Designing a nanobody against a phage integrase central domain

The target is a phage integrase central domain-containing protein from Orbaceae.

Target sequence: MKQGIDPQVHKAELEQRKQYEIISTFKKVATDWFKVKSSKGLIEITLKGIWNSLELHIFPYIGNSSIFKIKAKDFTKVMEPLRANGKLETIKRLCQRINEIMFML

Starting nanobody, numbered sequentially like the target: EVQLVESGGGLVQAGGSLRLSCAASGFTGRIRFAYWYRQAPGKEREWVAAILSDDVEIYADSVKGRFTISRDNSKNTVYLQMNSLKPEDTAVYYCNVTEFLGGDDYYDYWGQGTQVTVSS

Backbone model:
């Protein structure tokens, strides 16, 4: 008996991938990142501060965007108010953790 | 002055349930982060559950599906519902609450703990 690709199975696989990309928002991945960091011991105050900064400065703008669609320019745009206010150390801390979050995939 | 008071601990048989409460008094801000930790005799303190800003919940793998953290902002109280308790859940349970005043300013508070003992 010859096995072929069932069109219904192929369609289901494409839809599953599409849903995965939709639900893989930046905030969802950041939440997974936070859990991984937390599982390595006591949750340090520095880690809580980073999450608070993400909530204040990043999540309102791109937290619900698919992480597969976010480009470097999107982060640059979101951080412009911080740069305009001279918050360079905050930008440095955020960029470090954003890179960690992006490499979770 | 901020005080955290844990309650609801005690002795329970394996398979049973307990609900821990952590009441915060003297709080001038909003609870942003709340955590439950536990420490068994001879072991390091480990986190158990957290409720983050926007009510995101995360759990240690050892308690996922059995424990539920929740928050009642009207009472400044955090809860830990513990179901299907096992002897290895025996520990002193600590509440930790972090208040952010704005920007990067914060206060971090710990309770004195409540004993949970699960008998087989």
């Amino acid at each position: 008996m010859k096995q072929g690709i069932d069109p219904q199975v192929h369609k289901a696989e494409l839809e599953q991938r599409k849903q995965y990309e939709i639900i893989s928002t930046f905030k969802k991945v950041a939440t997974d990142w936070f859990k991984v960091k937390s599982s390595k011991g006591l949750i340090e105050i520095t880690l809580k501060g980073i999450w608070n900064s993400l909530e204040l400065h990043i999540f309102p703008y791109i937290g619900n965007s698919s992480i597969f669609k976010i480009k470097a320019k999107d982060f640059t745009k979101v951080m412009e108010p911080l740069r305009a206010n001279g918050k360079l150390e905050t930008i440095k801390r955020l960029c470090q953790r954003i890179n960690e979050i992006m490499f979770m995939l | 002055e901020v005080q955290l008071v844990e309650s609801g601990g005690g002795l329970v048989q394996a398979g049973g349930s307990l609900r821990l409460s952590c009441a915060a008094s003297g709080f001038t801000g909003r609870i942003r982060f709340a955590y439950w930790y536990r420490q068994a005799p001879g072991k390091e303190r480990e986190w158990v559950a957290a409720i983050l800003s926007d009510d995101v919940e995360i759990y240690a793998d050892s308690v996922k599906g059995r424990f539920t953290i929740s928050r009642d902002n009207s009472k400044n109280t955090v809860y830990l519902q513990m179901n299907s308790l096992k002897p290895e859940d025996t520990a002193v349970y600590y509440c930790n609450v972090t208040e952010f005043l704005g920007g990067d300013d914060y206060y971090d508070y710990w309770g004195q703990g409540t004993q949970v003992t699960v008998s087989s």

Every structure and every verdict on binding here comes from computation, and none from measurement.

Is predicted binding to the target enhanced by the S53H variant? No, it is greatly diminished. The binder's Ser53, in CDR2, rests against target Glu55 and hydrogen bonds to it. With histidine there, the complex cannot be modelled reliably, perhaps because the ring needs more room than this spot offers.

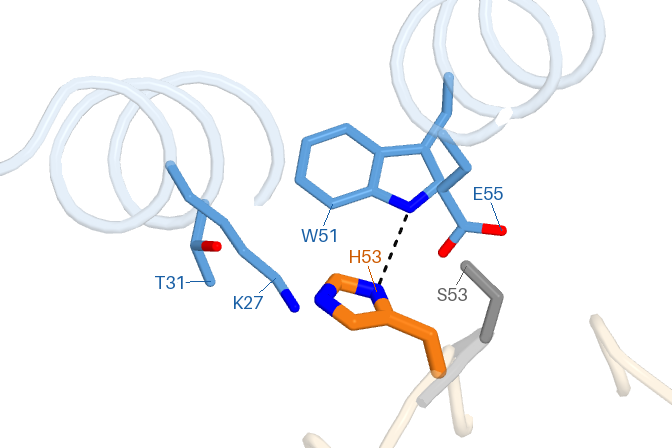
S53H near target Trp51 and Glu55, with the old side chain in gray, the new one in orange and target residues in blue. These views use one predicted model apiece and draw its polar contacts as dashes; the description keeps to bonds found in a majority of the models.

What happens to binding in the F100Y variant? It likely goes down. Phe100 in the binder's CDR3 lies across target Lys48, Gly49 and Asn52. Tyrosine adds only a hydroxyl, yet the binder's placement becomes uncertain. That polar tip may be awkward to accommodate against the helix.

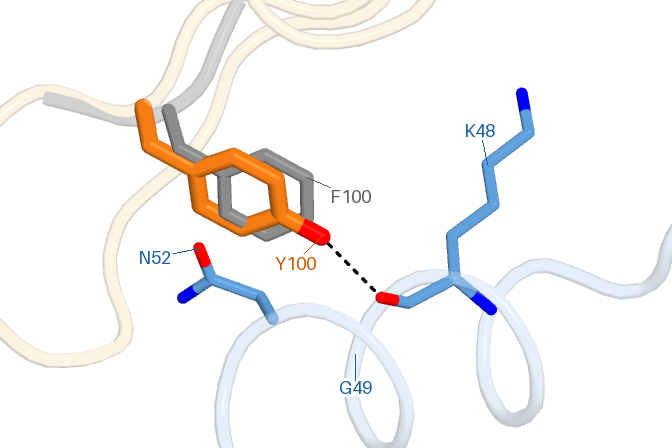
F100Y beside target Lys48, Gly49 and Asn52.

Is this binder improved by F100T? It appears not; predicted binding worsens. This trial also yields no dependable structure. Threonine is probably too short to cover the same patch, and the two results together suggest that a broad, nonpolar face suits the surface around target Gly49.

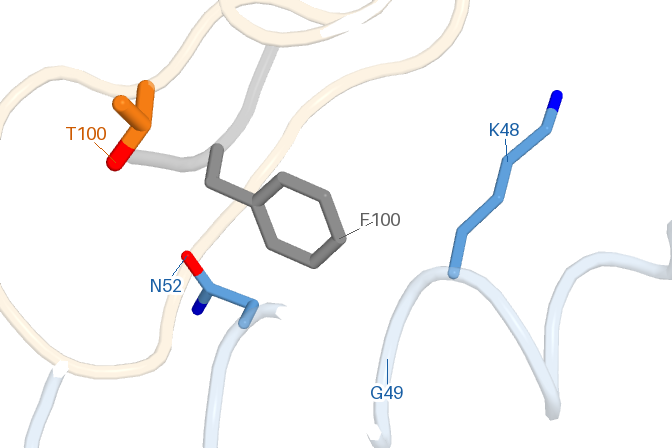
F100T with target Lys48, Gly49 and Asn52.

How does G103Y alter the way the binder recognises the target? Predicted recognition is about as good as before. The backbone of the binder's Gly103, in CDR3, hydrogen bonds to target Asn52, whereas Tyr103 touches target His57 and Leu82. The loss and gain may cancel, and the substitution is not kept.

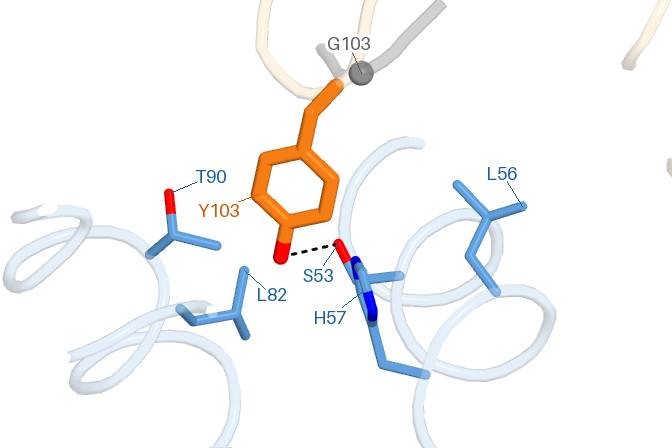
G103Y near target Leu56, His57 and Leu82.

Does I58P hurt the binder's predicted binding? Yes, badly. Ile58 in the binder's CDR2 sits against target Phe34 and Lys35, and the proline variant has no trustworthy placement. Proline offers less hydrophobic reach and constrains the backbone, either of which could disturb this contact.

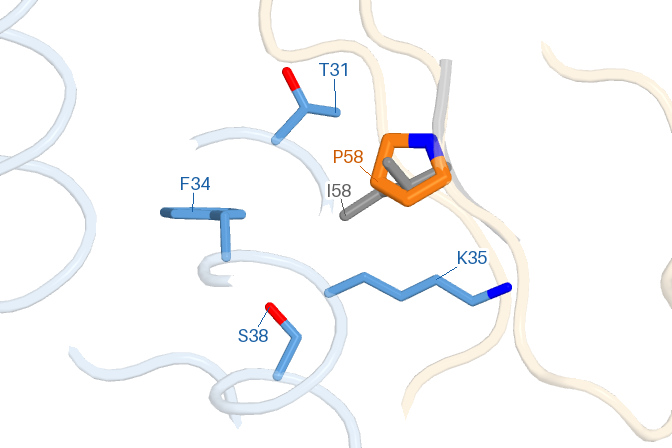
I58P, laid onto the earlier design's pose, near target Phe34 and Lys35.

Is predicted binding enhanced by I58E? No, it is sharply diminished, and the structure is again uncertain. Glutamate might seem a natural partner for target Lys35, but it also brings a charge toward the ring of Phe34. Both trials at this position point to a need for isoleucine's nonpolar bulk.

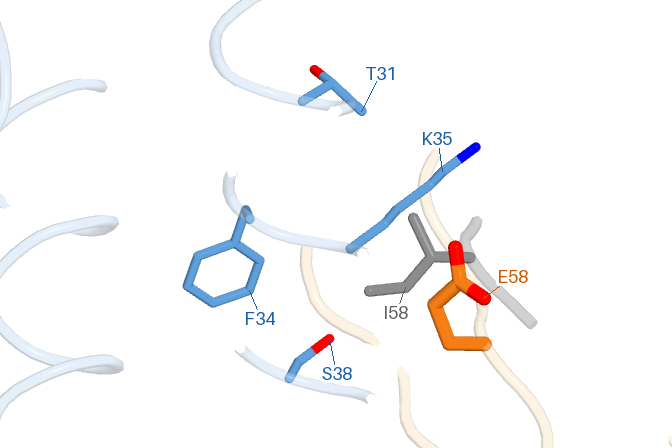
I58E beside target Phe34 and Lys35.

What happens to binding in the D108R variant? It likely goes down a long way. Asp108 in the binder's CDR3 touches target Ile45 and forms a salt bridge with Lys48. The arginine variant cannot be placed with confidence, plausibly because attraction to that lysine turns into repulsion.

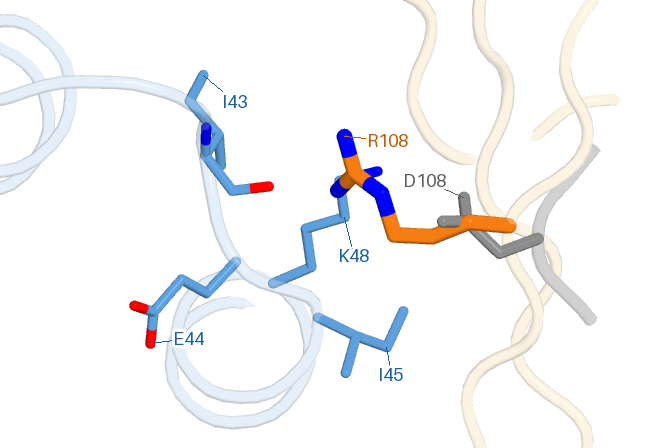
D108R, laid onto the earlier design's pose, near target Ile45 and Lys48.

Is this binder improved by S53L? It appears not; predicted binding worsens greatly. No reliable complex emerges once leucine replaces the serine next to target Glu55. Leucine differs chemically from histidine but is also much larger than serine, so crowding could explain both results.

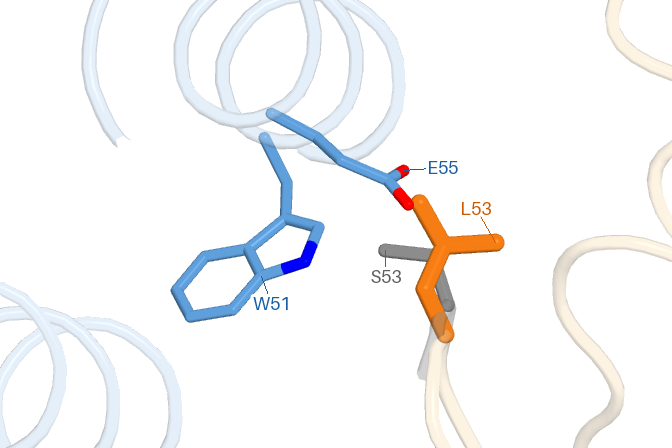
S53L, laid onto the earlier design's pose, near target Trp51 and Glu55.

How does L52I alter the way the binder recognises the target? Predicted recognition improves. Leu52 in the binder's CDR2 nestles against target Phe34 and Trp51. Ile52 keeps that contact and adds a hydrogen bond to Trp51 involving the backbone, while the salt bridge to target Lys27 passes from binder Asp54 to Asp55. Branching closer to the backbone may seat the loop better. This variant becomes the parent sequence.

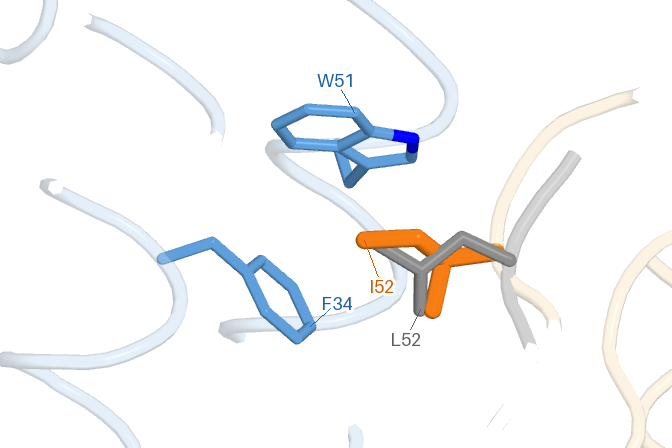
L52I against target Phe34 and Trp51.

Does T98V hurt the binder's predicted binding? Yes, it does. Thr98 in the binder's CDR3 leans on target Lys48 and hydrogen bonds to it, whereas Val98 only grazes it. Valine has nearly the same shape with a methyl in place of the hydroxyl, so the hydroxyl is probably what matters.

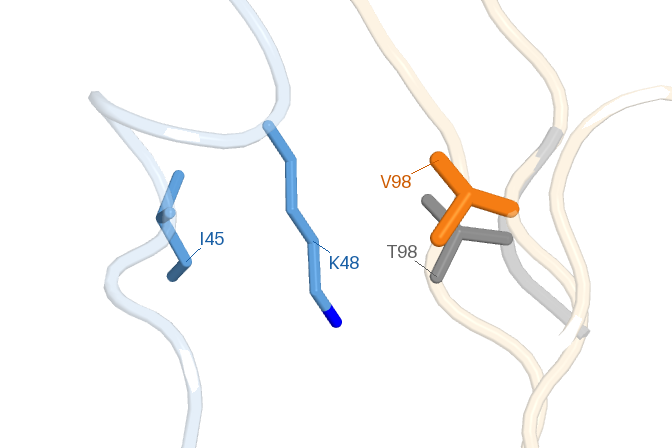
T98V near target Ile45 and Lys48.

Is predicted binding enhanced by the S53N variant? No, it is much diminished. In the parent sequence, Ser53 now hydrogen bonds to both target Trp51 and Glu55. Asparagine can make such bonds too, yet its variant has no dependable placement, which again implicates size.

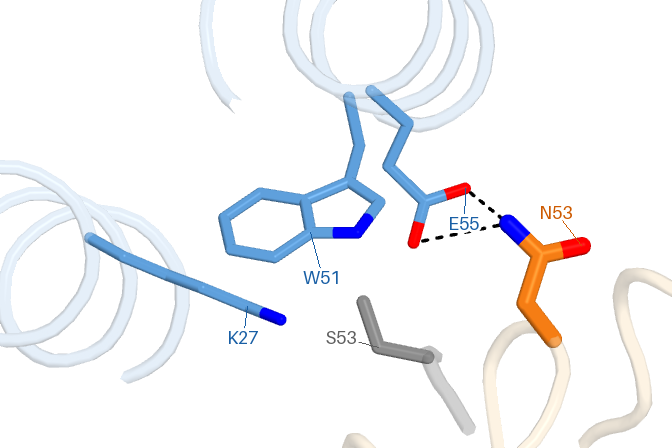
S53N near target Lys27, Trp51 and Glu55.

What happens to binding in the S53R variant? It likely falls steeply. Arginine could in principle pair with target Glu55, but the modelled complex is unreliable. A complementary charge seems unable to compensate for a side chain that is too big.

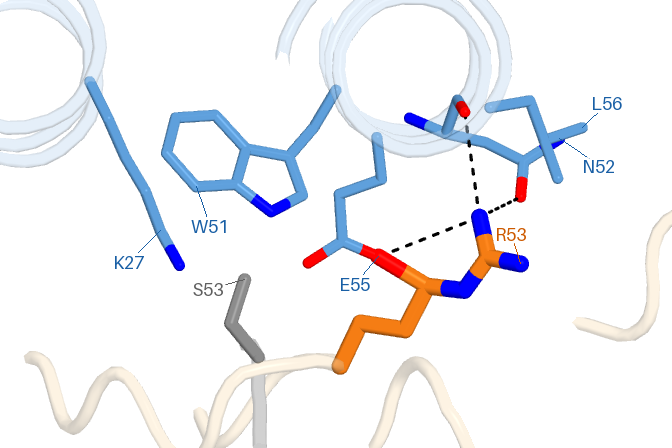
S53R among target Trp51, Asn52, Glu55 and Leu56.

Is this binder improved by T98R? It appears not; predicted binding is far worse. The binder's position becomes uncertain. Arginine removes the hydroxyl that bonds to target Lys48 and would bring a long, positively charged side chain near it, both probably unfavorable.

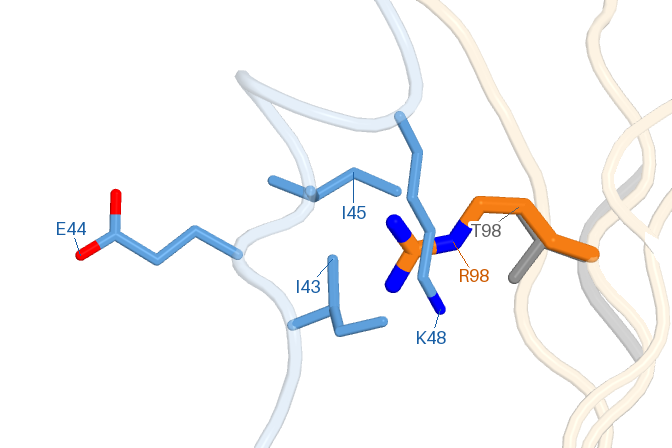
T98R, laid onto the earlier design's pose, near target Ile45 and Lys48.

How does T98I alter the way the binder recognises the target? Predicted recognition worsens severely, with no trustworthy structure. Like valine, isoleucine cannot hydrogen bond to target Lys48, and its extra bulk may explain the larger drop.

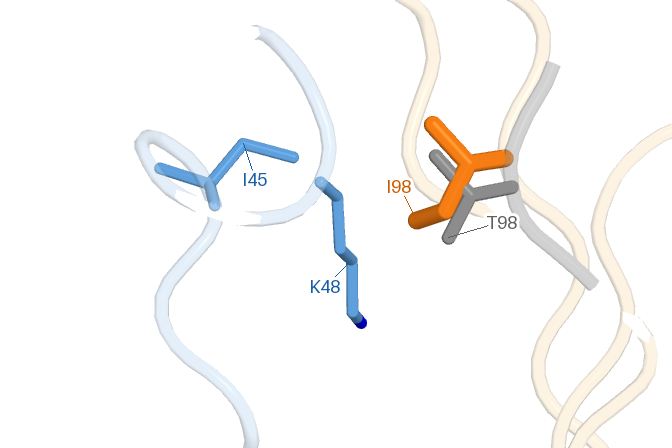
T98I beside target Ile45 and Lys48.

Does D55A hurt the binder's predicted binding? Yes, it weakens it. Asp55 in the binder's CDR2 has held the salt bridge to target Lys27 since L52I, while Ala55 makes no lasting contact with the target. That charge pair appears to be worth keeping.

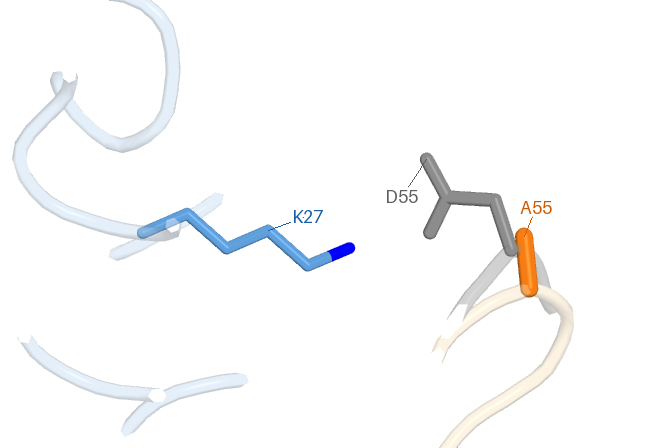
D55A near target Lys27.

Is predicted binding enhanced by V56Y? No, it is strongly diminished. Val56 in the binder's CDR2 rests on target Thr31, and the tyrosine variant cannot be positioned reliably. A large ring may not fit where compact valine meets the helix.

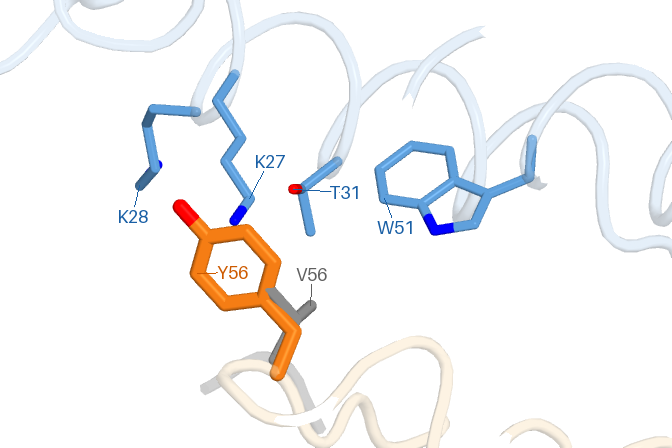
V56Y near target Lys27, Thr31 and Trp51.

What happens to binding in the Y35T variant? It likely goes up. Tyr35 in the binder's CDR1 presses against target Ile43 and Lys48, whereas Thr35 only brushes Ile43. Losing contact does not explain a gain, though the smaller residue may let its neighbors settle better. Y35T joins L52I in the parent sequence.

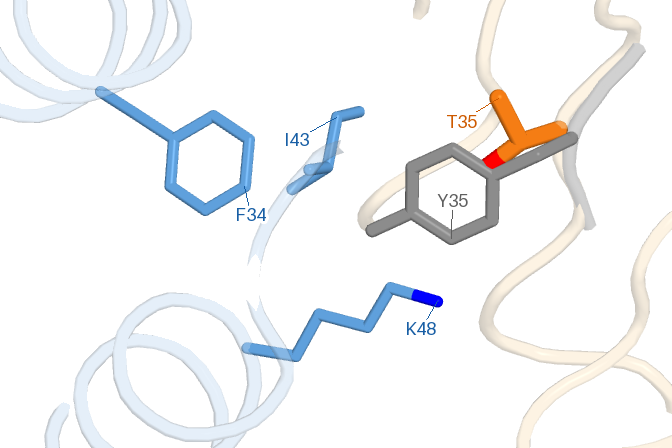
Y35T near target Phe34, Ile43 and Lys48.

Is this binder improved by S53G? It appears so; predicted binding strengthens. Gly53 gives up the serine's hydrogen bonds and makes only faint contact with target Trp51 and Glu55. Binder Asp54, however, now lies against Glu55 and gains a hydrogen bond to it involving the backbone, although binder Asp55 also comes near that like charge. Since every larger residue tried here does badly, a close approach of the loop seems to matter more than the hydroxyl. S53G is carried forward.

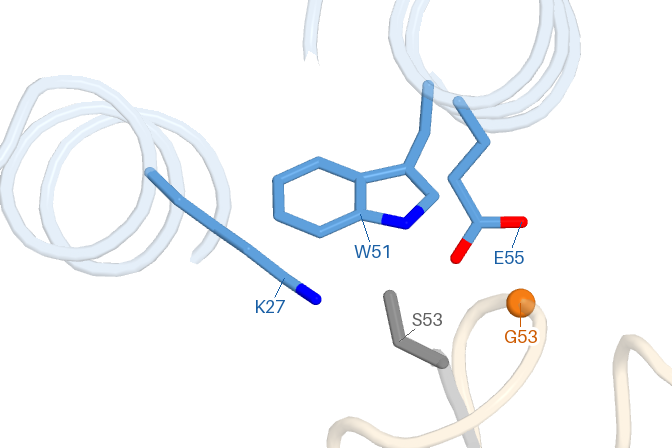
S53G near target Lys27, Trp51 and Glu55.

How does D54R alter the way the binder recognises the target? Predicted recognition is essentially unchanged. Arg54 in the binder's CDR2 keeps the contact and backbone hydrogen bond with target Glu55 and removes the like-charge pairing, but forms no salt bridge. Elsewhere, binder Phe100 reaches target Ile45, while binder Trp47 and Asp61 lose hold of target Lys35. These shifts may offset each other, and the parent sequence stands.

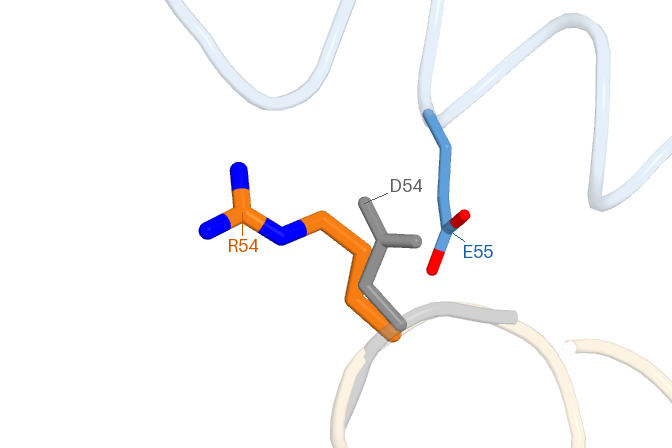
D54R beside target Glu55.

The best design overall is Y35T+L52I+S53G. Its interface is modelled with confidence, and it is predicted to bind far better than the starting nanobody.

Final sequence: EVQLVESGGGLVQAGGSLRLSCAASGFTGRIRFATWYRQAPGKEREWVAAIIGDDVEIYADSVKGRFTISRDNSKNTVYLQMNSLKPEDTAVYYCNVTEFLGGDDYYDYWGQGTQVTVSS

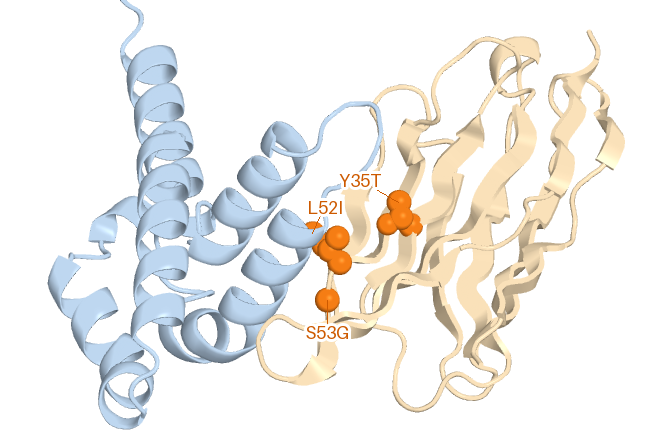
The final complex, with the target in pale blue, the binder in pale orange and the side chains that differ from the start as orange spheres.

Against this target, the predictions favor a compact CDR2. Nonpolar Ile52 and Ile58 cover target Phe34, with Ile52 and Val56 meeting Trp51. Binder position 53 does best as glycine, position 54 accepts either charge, and an acidic residue at 55 pairs with target Lys27.

Around target Lys48, they favor the hydroxyl of binder Thr98, the plain aromatic ring of Phe100 and the smaller threonine over tyrosine at 35. Aspartate is preferred to arginine at 108, although in the final model it touches target Ile45 without its original salt bridge. Other contacts go untested by substitution: binder Arg32, Asp61 and Asp104 pair with target Glu55, Lys35 and Arg93 respectively, Phe33 covers target Trp51, and framework Tyr37, Trp47 and Trp110 meet the target loop around Leu42.

The predictions argue against anything larger than serine at binder position 53, a bulky ring at 56, proline or glutamate at 58, polar replacements at 100, losing the hydroxyl at 98, and placing arginine near target Lys48.